User: How does a small helical protein cover a patch of exposed hydrophobic side chains while accommodating the lysines and glutamates around it? The target is 50S ribosomal protein L30e from a Candidatus Aenigmatarchaeota archaeon.

Target: MYIKVIFMKAANIIKDALKNKKLIIGTRTVTRGIKNGLVDTVIFASNCPEYIKSDLNYYAKITGMKLMEFEGNSAKLGETCGKPFNILVVGIKR

Starting minibinder, 82 residues: SNALAEALLIAAVLRYVLREVIAIILKLARKKGASKKQIKELIRTRKRIEKHWSRKGKNGEAFDLENDKNVDEVERLFEKYQ

Here is the predicted structure of the unmutated complex.
Amino acid sequence: MYIKVIFMKAANIIKDALKNKKLIIGTRTVTRGIKNGLVDTVIFASNCPEYIKSDLNYYAKITGMKLMEFEGNSAKLGETCGKPFNILVVGIKR
Amino acid sequence: SNALAEALLIAAVLRYVLREVIAIILKLARKKGASKKQIKELIRTRKRIEKHWSRKGKNGEAFDLENDKNVDEVERLFEKYQ
């Protein structure tokens, strides 16, 4: 019972973010959002540089934000977000 | 398109939640004195489910979590070790 609800809620966060345009795009913009307390979830591309992942892990530890790997490189993540450029990091606003 | 975007992002989030939930189950199992074989089976189950959901994401498949046998399996494992 509880386990099923947890997974369903997580999927609904993505559906809501896409429907309500709660995605923020790009390392700089996402980092600024994290520092301003505006970010609930961060998703990074498989080829995200270690120095960026290290910073994101630190922020996840101190803020409690969710940090996840996207199964695809930055070209695929950019395509997924409907952008003609590579994207290393996306965030979901609170 | 939007369906592929949704599937890929949902797969990422489901893998994250799966890892968190399995970590809890592993802690409970160890507390109950689970064997090395039982611990290995939990880790193998996590990896199998991760692979399955990754494939669905890459294929743009919809997730029906109310009827997902993998979610049922995780719930059963949680009940077993709580």
């Amino acid at each position: 019972m509880y386990i099923k609800v947890i997974f369903m809620k997580a999927a609904n966060i993505i559906k809501d973010a896409l429907k309500n345009k709660k995605l923020i795009i790009g390392t700089r913009t996402v980092t600024r959002g994290i520092k301003n307390g505006l970010v609930d979830t961060v998703i990074f591309a498989s080829n995200c540089p270690e120095y960026i992942k290290s910073d994101l892990n630190y922020y996840a530890k101190i803020t409690g934000m969710k940090l996840m790997e996207f199964e695809g490189n930055s070209a695929k993540l950019g395509e997924t977000c409907g952008k003609p450029f590579n994207i290393l990091v996306v965030g979901i606003k609170r | 398109s939007n369906a592929l975007a949704e599937a890929l992002l949902i797969a990422a989030v489901l893998r994250y939640v799966l890892r968190e939930v399995i970590a809890i189950i592993l802690k409970l199992a160890r507390k109950k004195g689970a064997s090395k074989k039982q611990i290995k089976e939990l880790i193998r189950t996590r990896k199998r489910i991760e692979k399955h959901w990754s494939r669905k994401g890459k294929n743009g498949e919809a997730f029906d979590l109310e009827n997902d046998k993998n979610v049922d399996e995780v719930e059963r494992l949680f009940e077993k070790y709580q």

Advisor: The binder's first helix lies across target Phe7, Ile14, Met68 and Phe70, while its third meets target Ile3 and Lys4. All structures and binding outcomes here are predictions, with no measurements behind them. Each trial changes the best binder so far, the reference.

User: Do p.Leu9Asp, p.Tyr16Leu and p.Val74Thr together do anything to binding?

Advisor: Yes, they greatly weaken predicted binding. In the reference, these positions touch target Ile14, Lys66 and Met68, and Ile3, respectively. The variant has no reliable pose. Burying aspartate beside isoleucine could be costly, but no change is tested alone.

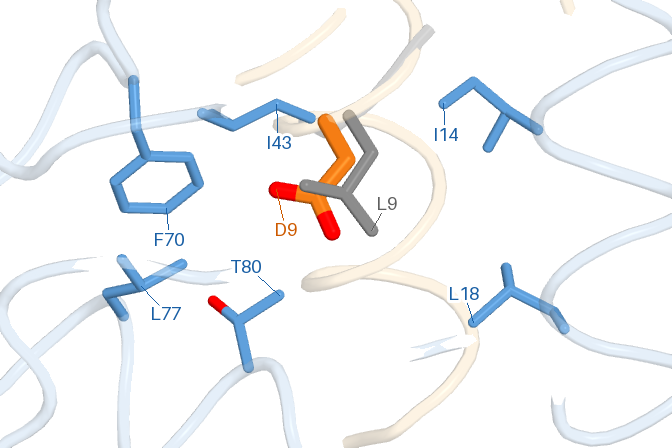
p.Leu9Asp overlaid on the reference pose near target Ile14, Ile43 and Phe70, with the old side chain gray, the new orange and target residues blue. Dashes in these pictures mark polar contacts in a single prediction; only those that persist from model to model count as bonds in the text.

User: Predict the consequence of p.Leu9Met, p.Ala12Thr and p.Glu75Asp for target engagement.

Advisor: Stronger engagement is predicted, making this the reference. Leu9 touches target Ile14, whereas flexible Met9 also reaches Ile43, Phe70 and Thr80. Thr12 meets target Phe70, where alanine only grazes Met68 and Glu69. The shorter Asp75 keeps target Ile3 but loses a hydrogen bond to Met1's backbone. Fuller packing may explain the shared gain.

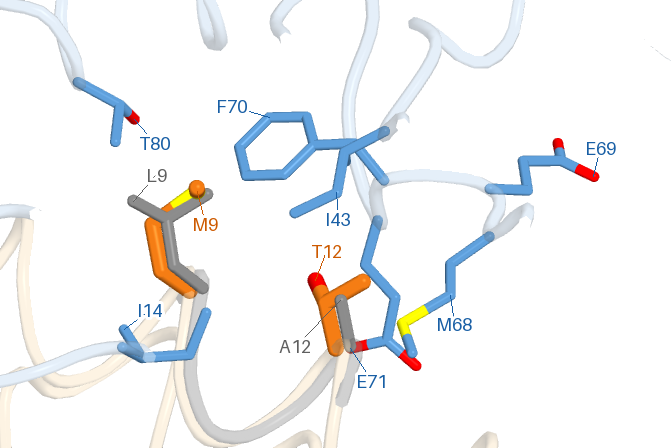
p.Leu9Met and p.Ala12Thr with target Ile14, Ile43, Phe70 and Thr80.

User: After p.Tyr16Gln, p.Val74Leu and p.Phe78Tyr, does binding go down?

Advisor: No, it stays level in the prediction, so the reference stands. Gln16 keeps tyrosine's contact with target Met68. In the third helix, Leu74 trades target Ile3 for Phe7, and Tyr78 adds target Tyr2 to its Ile3 contact.

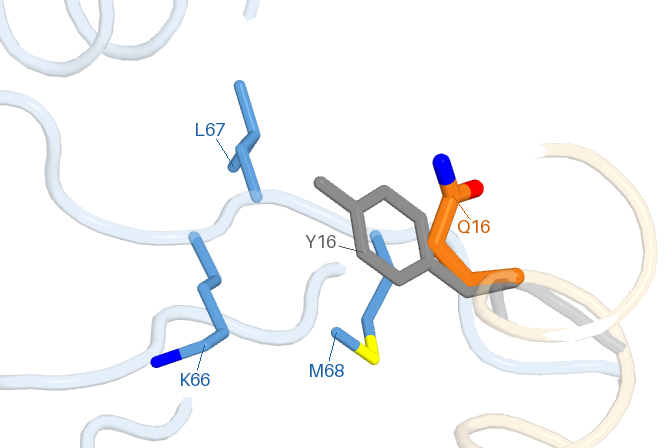
p.Tyr16Gln beside target Lys66, Leu67 and Met68.

User: What would you expect p.Tyr16Gln alone to do to binding strength?

Advisor: The prediction is weaker binding. Both side chains touch target Met68, but an aromatic ring probably covers methionine better than a polar amide does. This suggests that the previous trial's other changes together offset a loss.

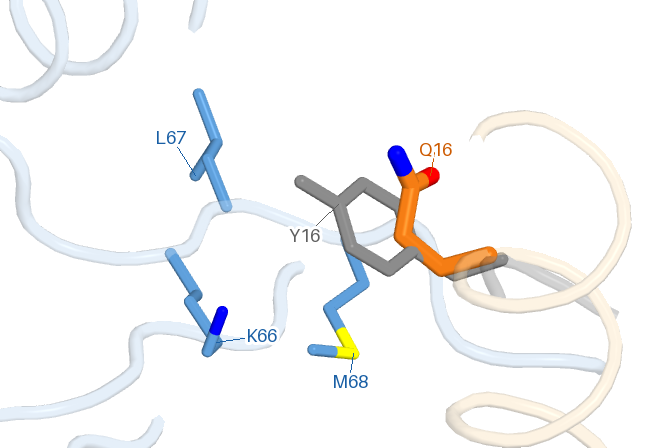
p.Tyr16Gln with target Lys66, Leu67 and Met68.

User: Does p.Thr12Arg affect binding at all?

Advisor: Yes, predicted binding is much weaker. Arginine keeps threonine's contact with target Phe70 and hydrogen-bonds to target Glu71's backbone, but brings its positive charge near target Lys76. Binder Ala5, Leu8 and Met9 also lose contacts. Repulsion and crowding plausibly outweigh the new bonds.

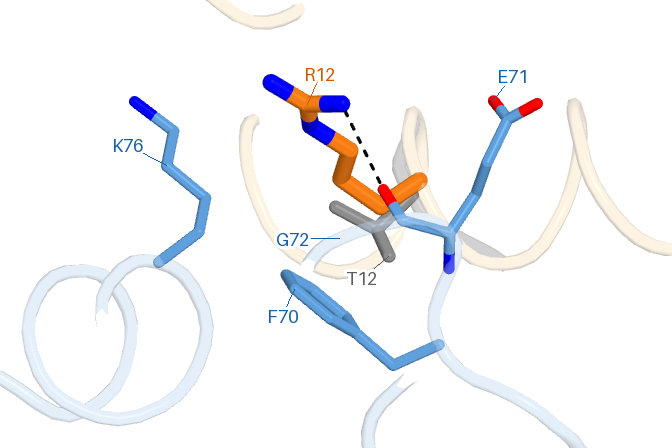
p.Thr12Arg near target Phe70, Glu71 and Lys76, with the old binder overlaid on the new pose.

User: How does p.Arg15Lys affect target engagement?

Advisor: Probably no change, by the prediction, and Arg15 stays. Lysine preserves the salt bridge to target Glu71 but loses arginine's packing there and its hydrogen bond to target Glu69's backbone. Those extras appear dispensable.

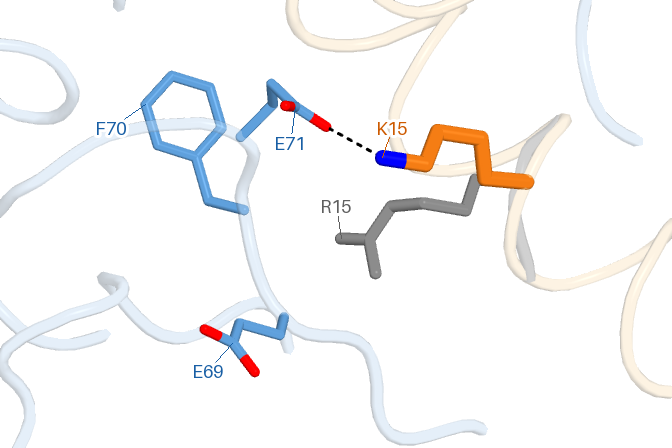
p.Arg15Lys beside target Glu69, Phe70 and Glu71.

User: With p.Val13His, p.Arg15Tyr and p.Val71Leu, does binding drop?

Advisor: Yes, predicted binding drops sharply, leaving no dependable pose. In the reference, binder Val13 nestles against target Ala10 and Ile14, Arg15 pairs with target Glu71, and binder Val71 touches target Lys4 and Phe7. A larger, polar histidine may fit that first nonpolar spot badly, though any of the changes could contribute.

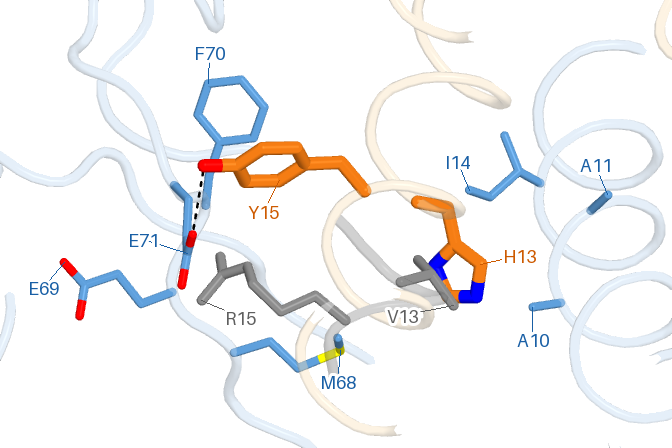
p.Val13His and p.Arg15Tyr with target Ala10, Ile14, Met68 and Glu71.

User: What should p.Glu6Asp, p.Val21Lys and p.Glu66His do to binding strength?

Advisor: They are expected to weaken it greatly, and no convincing complex emerges. Originally, binder Glu6 touches target Lys15 and Leu18, Val21 skims target Ile3 and Phe7, and loop residue Glu66 meets target Lys4 and Met8. Lysine near hydrophobic residues is one possible cause, but the effects cannot be separated.

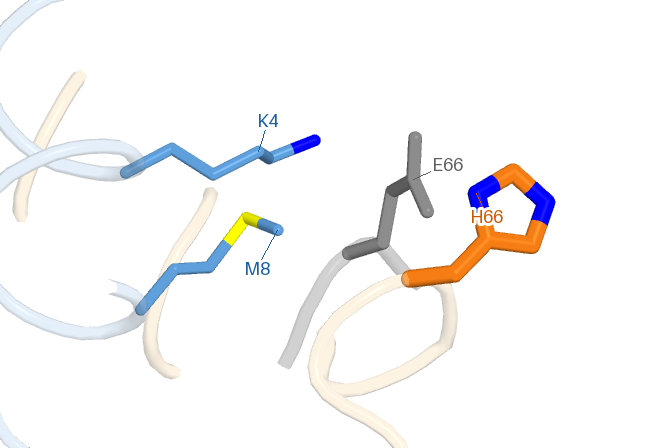
p.Glu66His overlaid on the reference pose beside target Lys4 and Met8.

User: Does p.Val71Trp make any difference to binding?

Advisor: Yes, it weakens it greatly in the prediction. Tryptophan touches target Lys4 and Phe7 just as valine does, but neighboring binder Asp72 loses its salt bridge to Lys4. The bulky ring probably disturbs the third helix's fit.

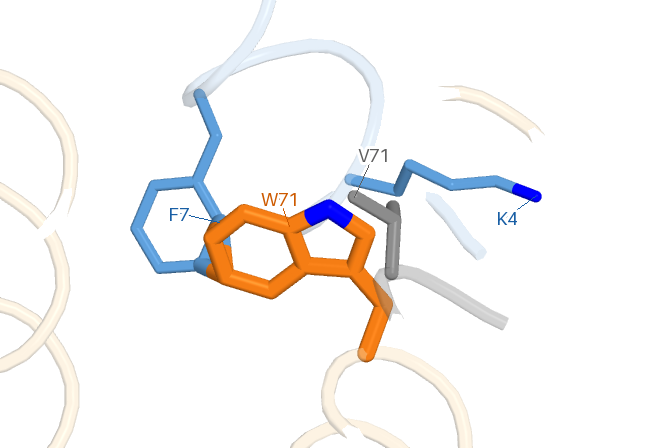
p.Val71Trp against target Lys4 and Phe7.

User: Predict target engagement with p.Met9Leu, p.Ile10Leu and p.Tyr16Glu.

Advisor: Predicted engagement is about the same, so none is kept. Leu9 retains target Ile14 and Thr80 but gives up Ile43 and Phe70. Leu10 exchanges target Lys15 for Ala11 and Ile14, and Glu16 still touches target Met68. Gains and losses may cancel.

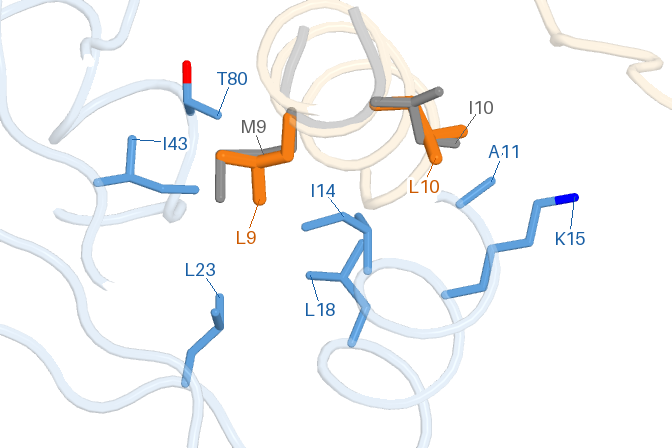
p.Met9Leu and p.Ile10Leu among target Ala11, Ile14, Lys15 and Thr80.

User: After p.Leu18Lys, is binding lower?

Advisor: Yes, far lower by the prediction, with no trustworthy pose. Binder Leu18 helps enclose target Phe7. Lysine likely puts a charge where that ring needs nonpolar cover.

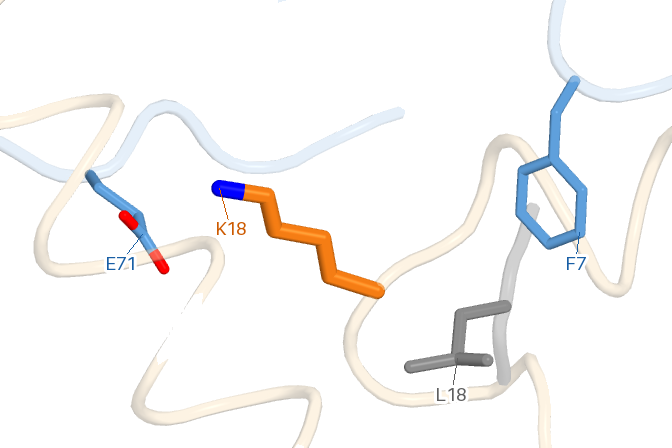
p.Leu18Lys overlaid on the reference pose with target Phe7 and Glu71.

User: What would you expect from p.Leu8Ala, p.Arg15Ile and p.Phe78Tyr, if anything?

Advisor: Stronger predicted binding, and all three enter the reference. Ala8 keeps target Phe70 but no longer reaches Lys76. Ile15 rests against target Glu71 without arginine's salt bridge or hydrogen bond to Glu69. Tyr78 touches target Ile3, as phenylalanine does. These contacts do not explain the gain, but the salt bridge seems unnecessary.

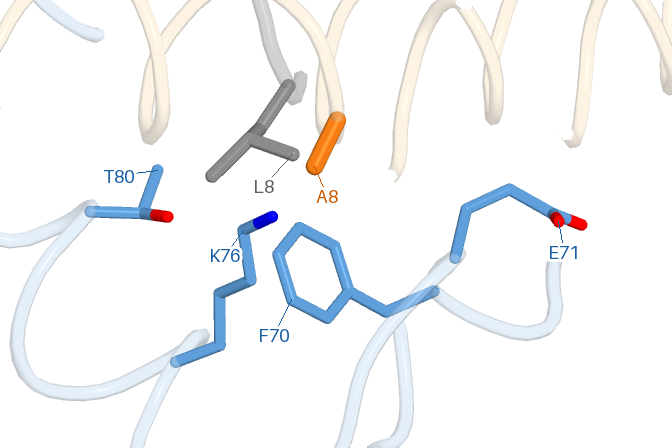
p.Leu8Ala near target Phe70, Lys76 and Thr80.

User: Does p.Met9Leu on its own do anything to binding now?

Advisor: Yes, it strengthens predicted binding and becomes the reference. Methionine spreads across target Ile14, Leu18, Ile43, Phe70 and Thr80, while leucine meets Ile14 and Leu23. Binder Ile10 gains target Ala11 and Ile14, although Thr12 loses contacts. Branched leucine may seat the helix better in this background, which cautions against crediting methionine for the second trial's gain.

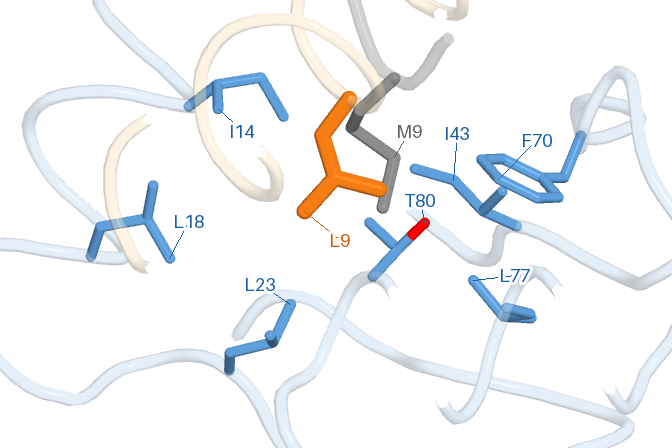
p.Met9Leu among target Ile14, Leu23, Ile43 and Phe70.

User: What follows for target engagement from p.Leu4Gln, p.Tyr16Met and p.Leu65Trp?

Advisor: Much weaker engagement is predicted. Position 4 loses its faint touch on target Glu79 and Thr80. Met16 keeps target Met68 but loses Lys66. In the binder's loop, Trp65 keeps target Met8 but exchanges Phe7 for Ala11. Uncovering Phe7 and removing tyrosine's ring are both plausible costs.

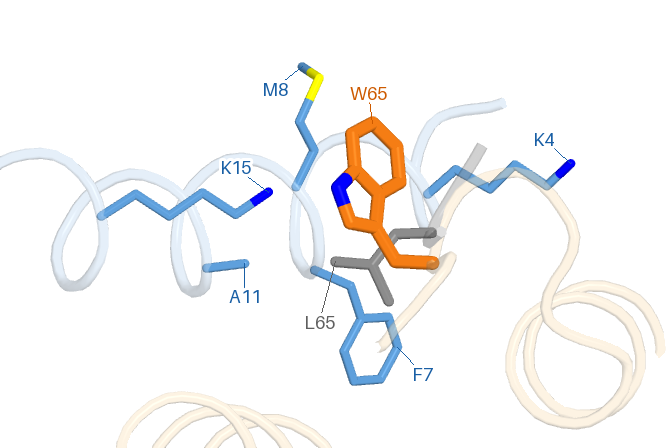
p.Leu65Trp beside target Phe7, Met8 and Ala11.

User: Does binding fall after p.Asp75Phe?

Advisor: No, the prediction is level, and Asp75 stays. In this reference, aspartate hydrogen-bonds to target Met1's backbone and touches Ile3. Phenylalanine lies against both instead, while binder Val74 loses target Phe7. Packing apparently can replace the polar bond here.

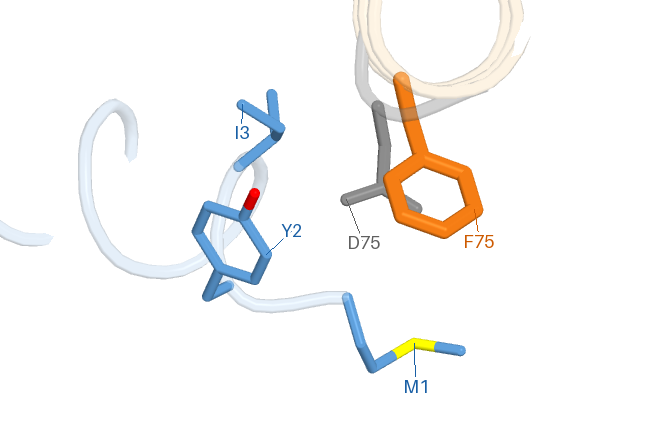
p.Asp75Phe with target Met1, Tyr2 and Ile3.

User: What might p.Leu14Val, p.Glu66Val and p.Tyr78Phe do to binding strength?

Advisor: Probably nothing, according to the prediction, so the reference holds. Positions 14 and 78 still touch target Phe7 and Ile3, respectively. Binder Val66 retains target Met8 and the hydrogen bond to Lys4, which uses the binder's backbone and so needs no glutamate.

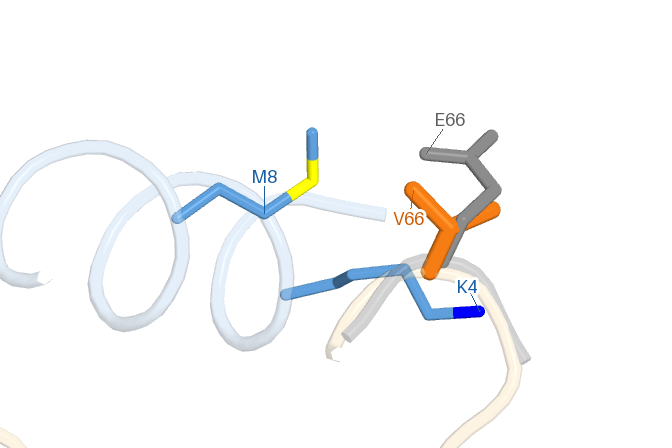
p.Glu66Val beside target Lys4 and Met8.

User: Which design is best overall, and what does this target want?

Advisor: The thirteenth trial's design is predicted to bind far better than the start. It carries p.Leu8Ala, p.Ala12Thr, p.Arg15Ile, p.Glu75Asp and p.Phe78Tyr, with position 9 back at leucine.

Final sequence: SNALAEAALIATVLIYVLREVIAIILKLARKKGASKKQIKELIRTRKRIEKHWSRKGKNGEAFDLENDKNVDEVDRLYEKYQ

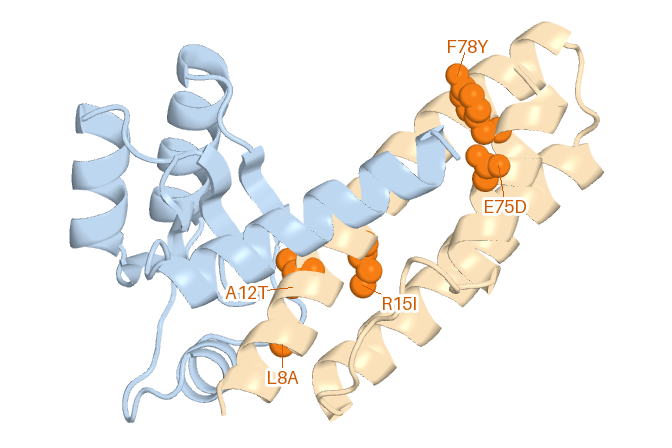
The whole final complex, with the target pale blue, the binder pale orange and side chains differing from the start as orange spheres.

The predictions favor nonpolar cover for target Phe7, supplied by binder Leu14, Val17, Leu18, Trp53, Leu65, Val71 and Val74. Around target Ile14, they favor aliphatic side chains at binder positions 9, 10 and 13, with leucine preferred to methionine at 9 in the final background. Binder Tyr16 suits target Met68, and compact Thr12 fares far better than arginine.

At the edges, the favored design pairs binder Asp72 with target Lys4, while binder positions 15, 75 and 78 tolerate alternatives. The predictions argue against lysine at binder position 18 beside target Phe7, a long positive side chain at 12 near target Lys76, and tryptophan's bulk at 71.